Student: One residue catches my eye on this target, nucleoid-associated protein CML13_02905 from bacteria: a phenylalanine on a helix, with acidic residues for neighbours. What must a binder offer there? Here is the target: MAGVGKLLKQAQKMQKQMEAVQAELSNTILEVSSGGGAINVKINGQGEFQAFKIDPEFLKEDAEFVEETLLAAVQEAATKAKETSEEAMGAVTGGMGGFPGLM
And here is the nanobody we start from: QVQLVESGGGLVQPGGSLRLSCAASGFTFSIAIMAWFRQAPGKEREGVSWLLTQSGPTTYVDSVKDRFTISRHNANNTVYLQMNMLKPEDTAIYYCAAAKTIIGYRRTEAYDYWGQGTQVTVSS

Co-folded model of the target and the binder:
């Protein structure tokens, strides 16, 4: 009986920590600079794009080359956001991985 | 101490093929683009092909499109130019170059590092 209440309390702590990390990720801005500064992308830790800046001279290049370069920059930003989120959530779940009361 | 060394040039008949190599050493993560330029006798150095080193996109001058392919071998820091269906007007010294930014990448002045060149001659 005492073990069940202990597990519920630990689960509630983990849920609050996960909610706090998710909120912090939404407010965390990640920046990717590509092409030696020609392309800058901002994305938050939840994978939501915030800003996109492109050097005006680069925009004059062949459309296909510009499109491929921009796609690569966006993909890099999305990967960085995913890695950041996984690291932050991993720290919460890894530090709270079990319910020691059941053991 | 970035260093670029070209190889693979030579004499070839019209319609033939050559593969140029650019061995790079001393590279840092700050290199944004690698390129091939060429200089024909009596002409200015002109761009041929470009490759973004981090992301991979490539582009070409119109006169070599569908005949030349730029590529990179990740394991040995080597950039290649596969040159097919060679024509006499492709005769030139071919140079490998690298730059820290893609801004202005078509111009020779944008490039921080140059190889010494390799001769390609297309002649019957």
């Amino acid at each position: 009986m005492a073990g069940v209440g202990k597990l519920l309390k630990q689960a509630q702590k983990m849920q609050k920590q996960m909610e706090a990390v998710q909120a912090e990720l939404s407010n965390t801005i990640l920046e990717v600079s590509s092409g030696g500064g020609a392309i800058n992308v901002k994305i938050n830790g939840q994978g939501e794009f915030q800003a996109f800046k492109i050097d005006p001279e680069f925009l004059k290049e062949d459309a296909e080359f510009v499109e491929e370069t921009l796609l690569a920059a966006v993909q890099e930003a999305a990967t960085k956001a995913k890695e950041t989120s996984e690291e932050a959530m991993g720290a919460v779940t890894g530090g709270m991985g079990g319910f020691p009361g059941l053991m | 101490q970035v260093q670029l060394v070209e190889s693979g040039g030579g004499l070839v008949q019209p319609g033939g093929s050559l593969r140029l190599s650019c061995a790079a050493s001393g590279f840092t993560f700050s290199i944004a683009i690698m390129a091939w330029f060429r200089q024909a006798p009596g002409k200015e150095r002109e761009g041929v092909s470009w490759l973004l080193t981090q992301s991979g996109p490539t582009t070409y001058v119109d006169s070599v499109k569908d005949r030349f392919t730029i590529s990179r071998h990740n394991a040995n820091n080597t950039v290649y130019l596969q040159m097919n269906m060679l024509k006499p007007e492709d005769t030139a010294i071919y140079y490998c170059a690298a730059a820290k930014t893609i801004i202005g990448y078509r111009r020779t002045e944008a490039y921080d590092y140059w190889g010494q060149g390799t001769q390609v001659t297309v002649s019957s």

Tutor: That phenylalanine is the target's F65, with E61, D62, E64 and E68 nearby. A glycine-rich loop, G35 to G37, lies within the same site. A binder must satisfy greasy, acidic and tight surfaces together. Every structure and every outcome here is computed, not measured: binding is judged from modelled complexes and how well their interfaces score. Residues are numbered straight along each chain, not by an antibody scheme.

Student: Begin with P57F in CDR2 plus I103H in CDR3. Claim: this mutant and the parent sequence are predicted to bind about equally. True or false?

Tutor: False; the mutant is predicted to bind worse, so the parent sequence stays. Neither version settles into a trustworthy pose, so there are no contacts at binder positions 57 or 103 to explain the drop.

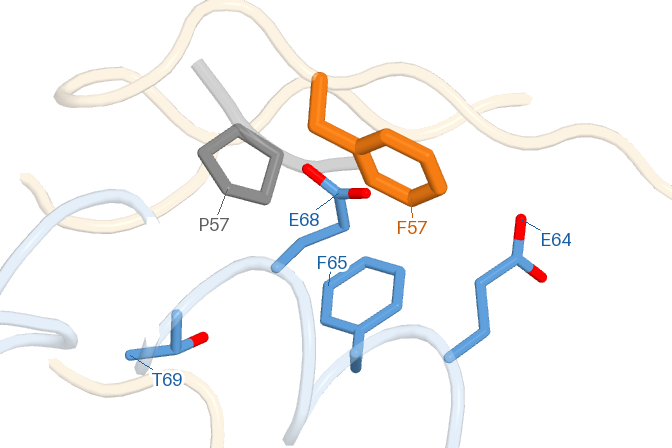
P57F in the binder, near the target's E64, F65, E68 and T69; the old side chain is gray, the new one orange and the target's residues blue. Here and below, any dashes link polar atoms that lie close in one sampled model; some don't hold up in repeat predictions, and the text doesn't count them.

Student: Next is T59Y, alone, in CDR2. Is this mutant predicted to bind more tightly than the parent sequence?

Tutor: Yes, more tightly, and it becomes the new parent sequence. T59 had no reliable contacts because the starting pose was uncertain. Y59 rests against the target's F65. Probably the aromatic ring offers that phenylalanine far more surface than a small threonine can.

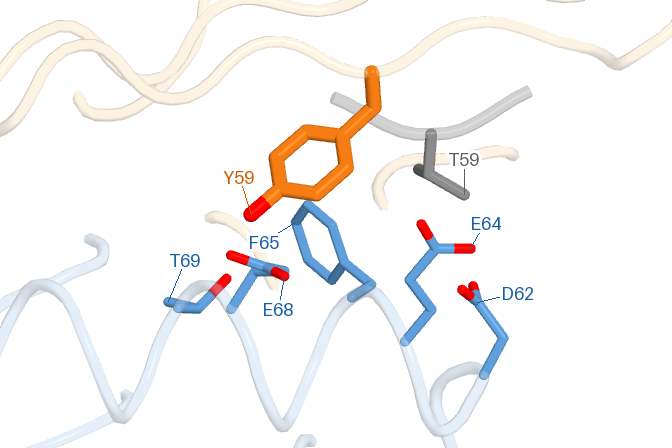
T59Y in the binder, with the target's D62, E64, F65, E68 and T69.

Student: Now G104R and Y105D, neighbours in CDR3. Would you expect them to loosen the predicted hold on the target?

Tutor: Yes, by a large margin; the parent sequence stays. In it, the backbone of G104 hydrogen-bonds to the target's E61, while Y105 lies against E61, D62 and F65 and hydrogen-bonds to D62. The mutant has no dependable pose. D105 would put negative charge beside two acids, a likely problem, though the pair can't be separated.

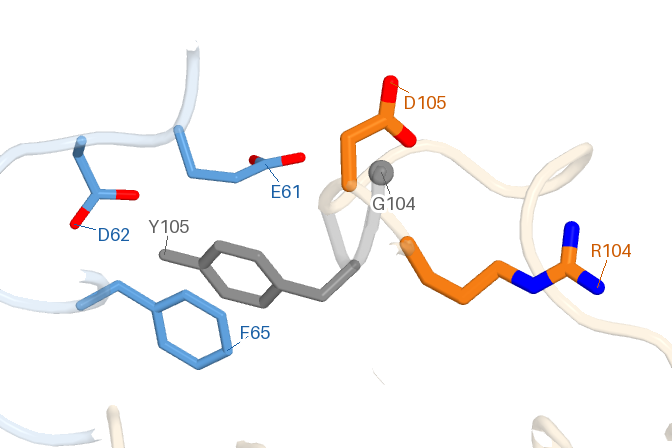
G104R and Y105D, laid onto the earlier design's pose, with the target's E61, D62 and F65.

Student: Statement: I102Y with Y105R, both in CDR3, would impair predicted recognition of the target. True?

Tutor: True, severely, so neither is kept. I102 pairs backbone to backbone with the target's G35 and nestles among G35, A38, F58, F65 and T69; Y105 has the contacts just described. All of that loses its confident placement. Tyrosine may be too bulky for the space isoleucine fills. Arginine's charge should suit the acids, but this mutant can't show its separate effect.

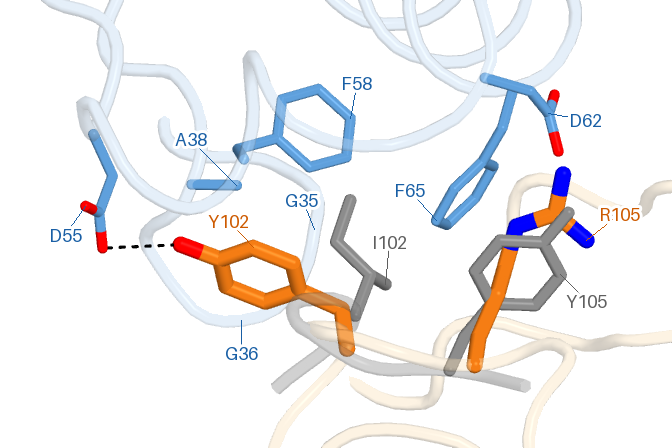
I102Y and Y105R in the binder, with the target's G35, G36, A38, D55, F58, D62 and F65.

Student: Claim: with T101K and I103F, again in CDR3, predicted binding matches the parent sequence. True or false?

Tutor: False; it is predicted to be far worse, and the parent sequence stands. T101's side chain hydrogen-bonds to the backbone of the target's G35, and I103 touches A38, D55, E57 and F58. No reliable pose survives. Both replacements are larger, so crowding is a plausible cause, but which one matters more is unknown.

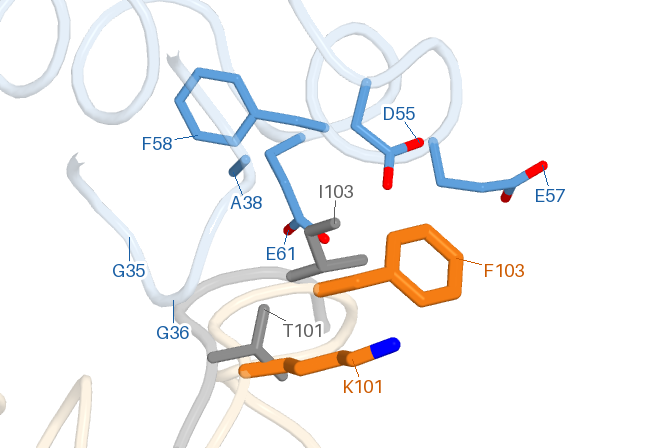
T101K and I103F in the binder, with the target's G35, G36, A38, D55, E57, F58 and E61.

Student: Take A32Y in CDR1 and Q54Y in CDR2. Does the model predict tighter binding than the parent sequence?

Tutor: No, much weaker binding, so both are dropped. A32 sits against the target's G35. Q54 hydrogen-bonds to the backbone of S33 and to E76, and also touches S34. The mutant's pose is unreliable. Two bulky rings may crowd a region served by a small residue and a polar one, but the blame can't be divided.

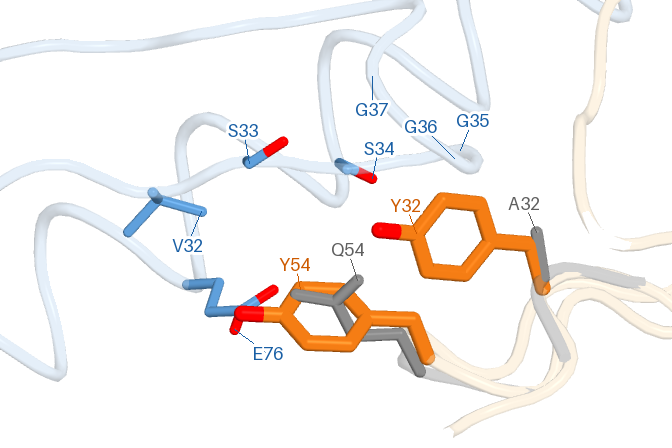
A32Y and Q54Y, laid onto the earlier design's pose, with the target's V32, S33, S34, G35, G36, G37 and E76.

Student: Would you expect L52F in CDR2 and K100H in CDR3 to loosen the predicted hold?

Tutor: Yes, greatly; the parent sequence remains. L52 lies on the target's F65 and T69, whereas K100 only grazes G35 and G36. Neither keeps a trustworthy contact after mutation. L52 had more to lose, but the contacts don't explain why phenylalanine, also greasy, would fail there.

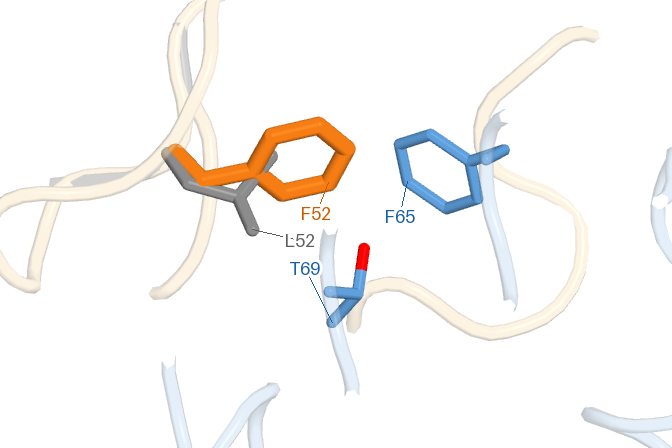
L52F, laid onto the earlier design's pose, with the target's F65 and T69.

Student: Statement: A32H in CDR1 with K100N in CDR3 would impair predicted recognition. True?

Tutor: Not true; recognition is predicted to improve, and both mutations carry forward. A32 touched only the target's G35; H32 covers G35 and G36 and hydrogen-bonds to G36's backbone. N100 still makes only slight contact with G36. Histidine's larger, polar side chain plausibly helps, though the mutations came together. Elsewhere, T101 gains contact with G36 and Y59 a hydrogen bond to E68, while Q54 loses its hydrogen bonds to S33 and E76.

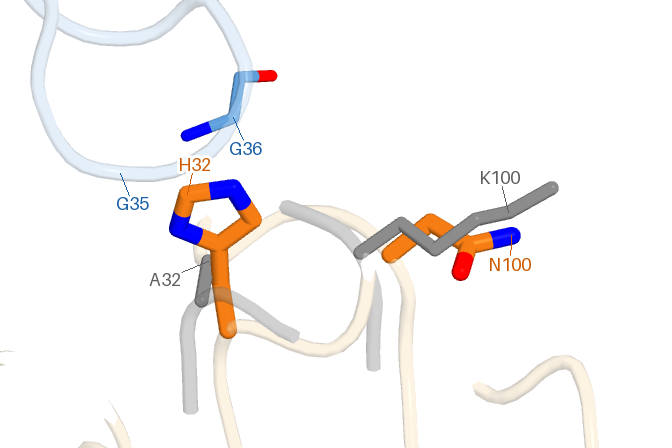
A32H and K100N in the binder, with the target's G35 and G36.

Student: Claim: Y59F in CDR2 plus I102S in CDR3 leaves predicted binding about equal. True or false?

Tutor: False; the mutant is predicted to be far worse, and the parent sequence is unchanged. Y59 contacts the target's F65 and E68, with a hydrogen bond to E68. Phenylalanine lacks the hydroxyl for that bond, and serine is small and polar where I102 fills a largely greasy patch. Either loss could contribute to the failed pose.

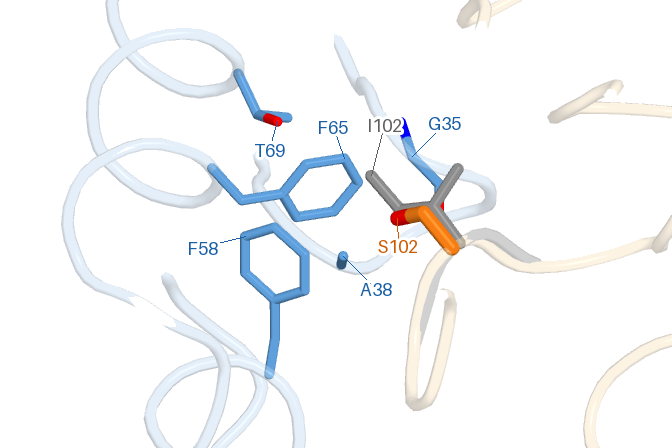
I102S in the binder, with the target's G35, A38, F58, F65 and T69.

Student: Does the mutant with N100L and I102T, both in CDR3, bind more tightly in the predictions?

Tutor: No, far less tightly, so the parent sequence stays. N100 barely meets the target's G36, but I102 spans G35, A38, F58, F65 and T69. Neither has a dependable contact afterwards. Threonine is smaller and more polar than isoleucine, which makes it the likelier culprit, though N100L isn't cleared.

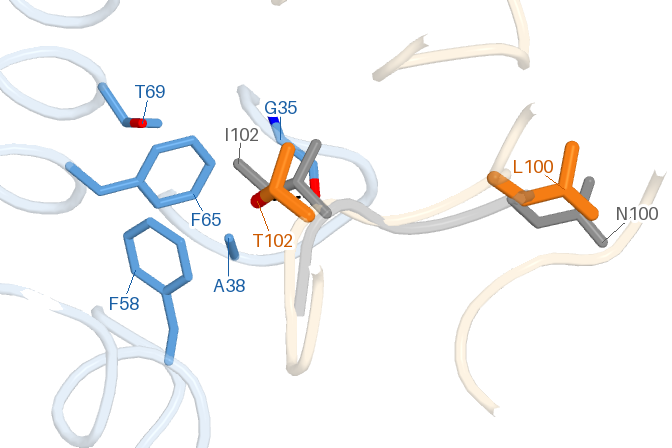
N100L and I102T in the binder, with the target's G35, A38, F58, F65 and T69.

Student: Would L52K in CDR2 and Y105R in CDR3 loosen the expected hold on the target?

Tutor: No, they are predicted to tighten it, and both join the parent sequence. K52 keeps L52's contact with the target's F65 and adds a hydrogen bond to T69. R105 keeps contact with E61 and F65, and replaces Y105's hydrogen bond to D62 with salt bridges to E61 and D62. Positive charge facing acids is the natural reading, though the two gains can't be ranked. Nearby, R107 gains a salt bridge with E57, while G104's backbone loses its bond to E61.

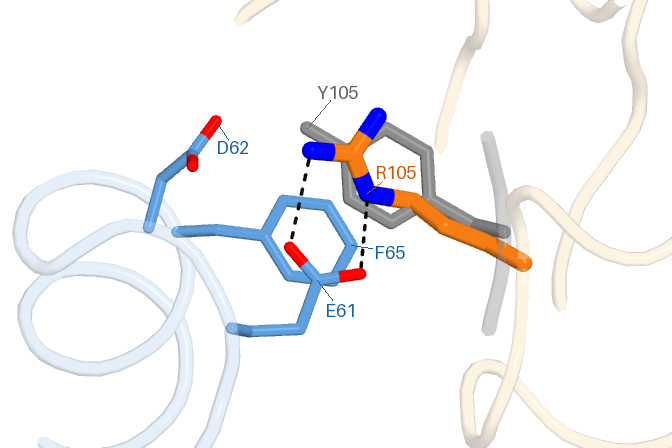
Y105R in the binder, with the target's E61, D62 and F65.

Student: Statement: S55R and P57F, both in CDR2, would impair predicted recognition. True?

Tutor: Not true; recognition is predicted to improve, and both are kept. S55 had no steady contact with the target. R55 forms a salt bridge with E68, hydrogen-bonds to Q75 and lies against A72. F57 touches E68, as P57 did. The new contacts point to arginine's charge and reach, but the test doesn't isolate it from P57F.

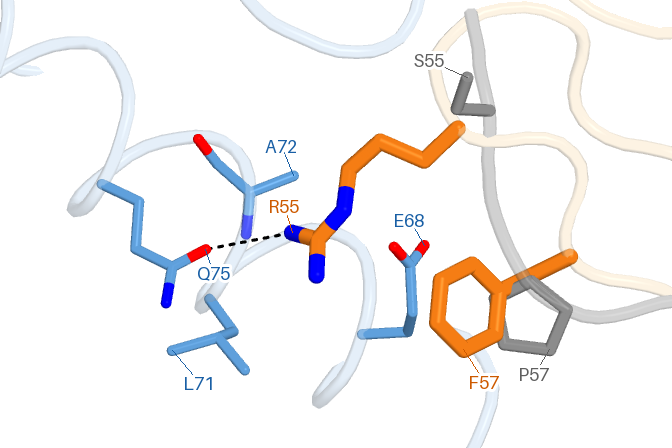
S55R and P57F in the binder, with the target's E68, L71, A72 and Q75.

Student: Claim: F57W in CDR2 and G104V in CDR3 give predicted binding equal to the parent sequence. True or false?

Tutor: False; it is predicted to be far worse, so neither is adopted. F57 contacts the target's E68, and G104 only brushes E57. The mutant lacks a reliable pose. Both side chains grow, so crowding is possible, but such modest contacts don't really account for so large a drop.

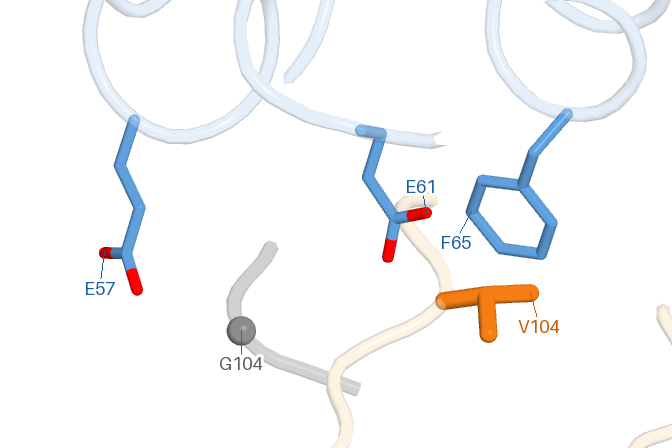
G104V, laid onto the earlier design's pose, with the target's E57, E61 and F65.

Student: Is the mutant with Y59L in CDR2 and T101I in CDR3 predicted to bind more tightly?

Tutor: No, far less tightly; the parent sequence holds. Y59 lies against the target's E64 and F65, and T101's side chain hydrogen-bonds to the backbones of G35 and G36. Leucine has no aromatic ring, and isoleucine's side chain can't hydrogen-bond. Both changes remove something useful, so the cause stays shared.

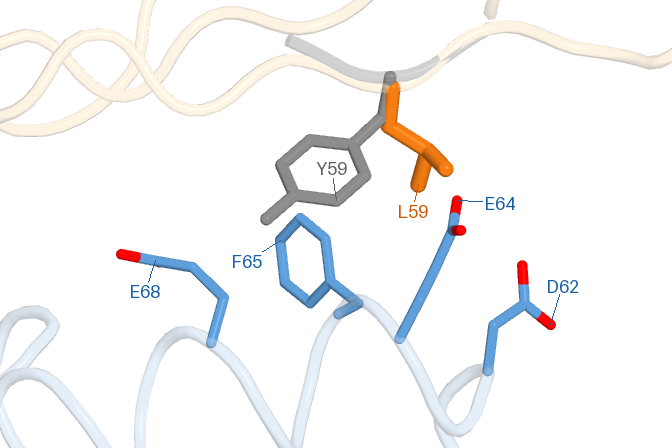
Y59L, laid onto the earlier design's pose, with the target's D62, E64, F65 and E68.

Student: Would N100Q and I102L, both in CDR3, loosen the predicted hold?

Tutor: No, the hold is predicted to be about the same, and the parent sequence is retained. Q100 still just grazes the target's G36. L102 keeps the backbone pairing with G35 and the contacts with F58, F65 and T69, losing only A38. Leucine is similarly sized and greasy, which probably explains the tolerance, even though Q54 loses hydrogen bonds to S34 and E76.

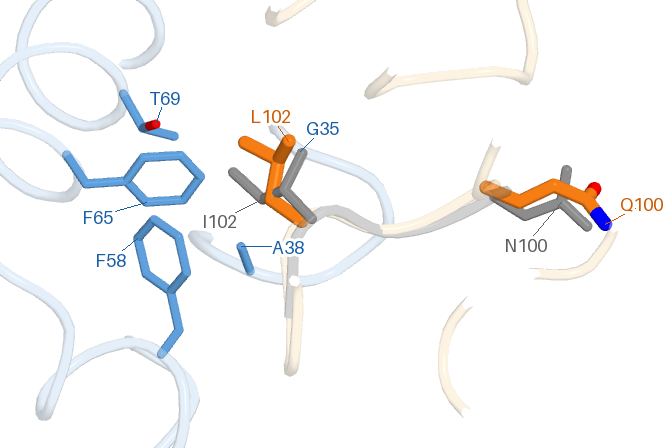
N100Q and I102L in the binder, with the target's G35, A38, F58, F65 and T69.

Student: Statement: H32A in CDR1 with R55S in CDR2 would impair predicted recognition. True?

Tutor: True, by a large margin; the parent sequence stays. A32 still touches the target's G35 but loses G36. S55 keeps a hydrogen bond to E68 but gives up R55's salt bridge there and its contacts with A72 and Q75. Losing charge and reach likely hurts, though the two reversals can't be weighed separately. Hydrogen bonds from K52 and Q54 disappear too.

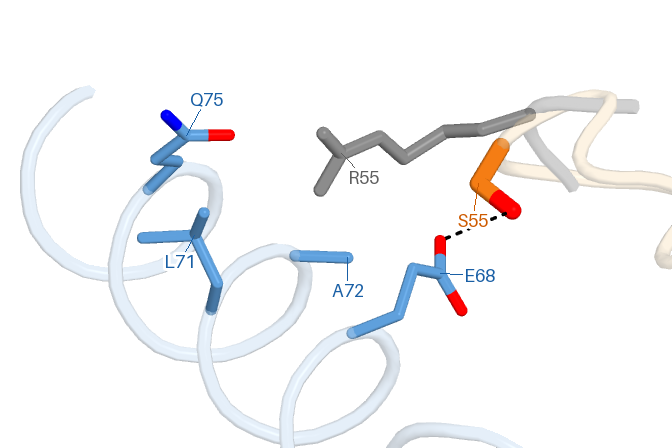
R55S in the binder, with the target's E68, L71, A72 and Q75.

Student: Which sequence is the overall best, then?

Tutor: The current parent sequence, carrying A32H, L52K, S55R, P57F, T59Y, K100N and Y105R. It is predicted to bind far better than the starting design, with a confident modelled interface: QVQLVESGGGLVQPGGSLRLSCAASGFTFSIHIMAWFRQAPGKEREGVSWLKTQRGFTYYVDSVKDRFTISRHNANNTVYLQMNMLKPEDTAIYYCAAANTIIGRRRTEAYDYWGQGTQVTVSS

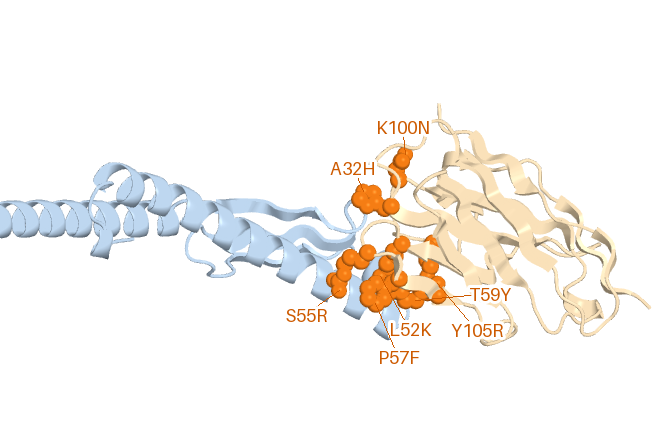
The whole final complex, with the target pale blue, the binder pale orange and the side chains that differ from the start shown as orange spheres.

Student: So what does this target want from a binder?

Tutor: The predictions favor a greasy centre ringed by positive charge. At binder position 102, use isoleucine or leucine against the target's F58 and F65; tyrosine, serine and threonine all appear in failed pairs. At 59, tyrosine is the best-supported choice, since T59Y helped by itself. Arginine at 105 suits E61 and D62, and arginine at 55 suits E68, while lysine at 52 reaches F65, E68 and T69; each of these gained alongside another mutation, so their individual shares remain uncertain. Near the glycine loop, histidine at 32 and threonine at 101 supply polar contacts. Position 100 touches little and accepts asparagine or glutamine. Be wary of an acid at 105, of bulk at 103 or 104, and of replacing Q54 with tyrosine, remembering that those warnings come from paired mutations.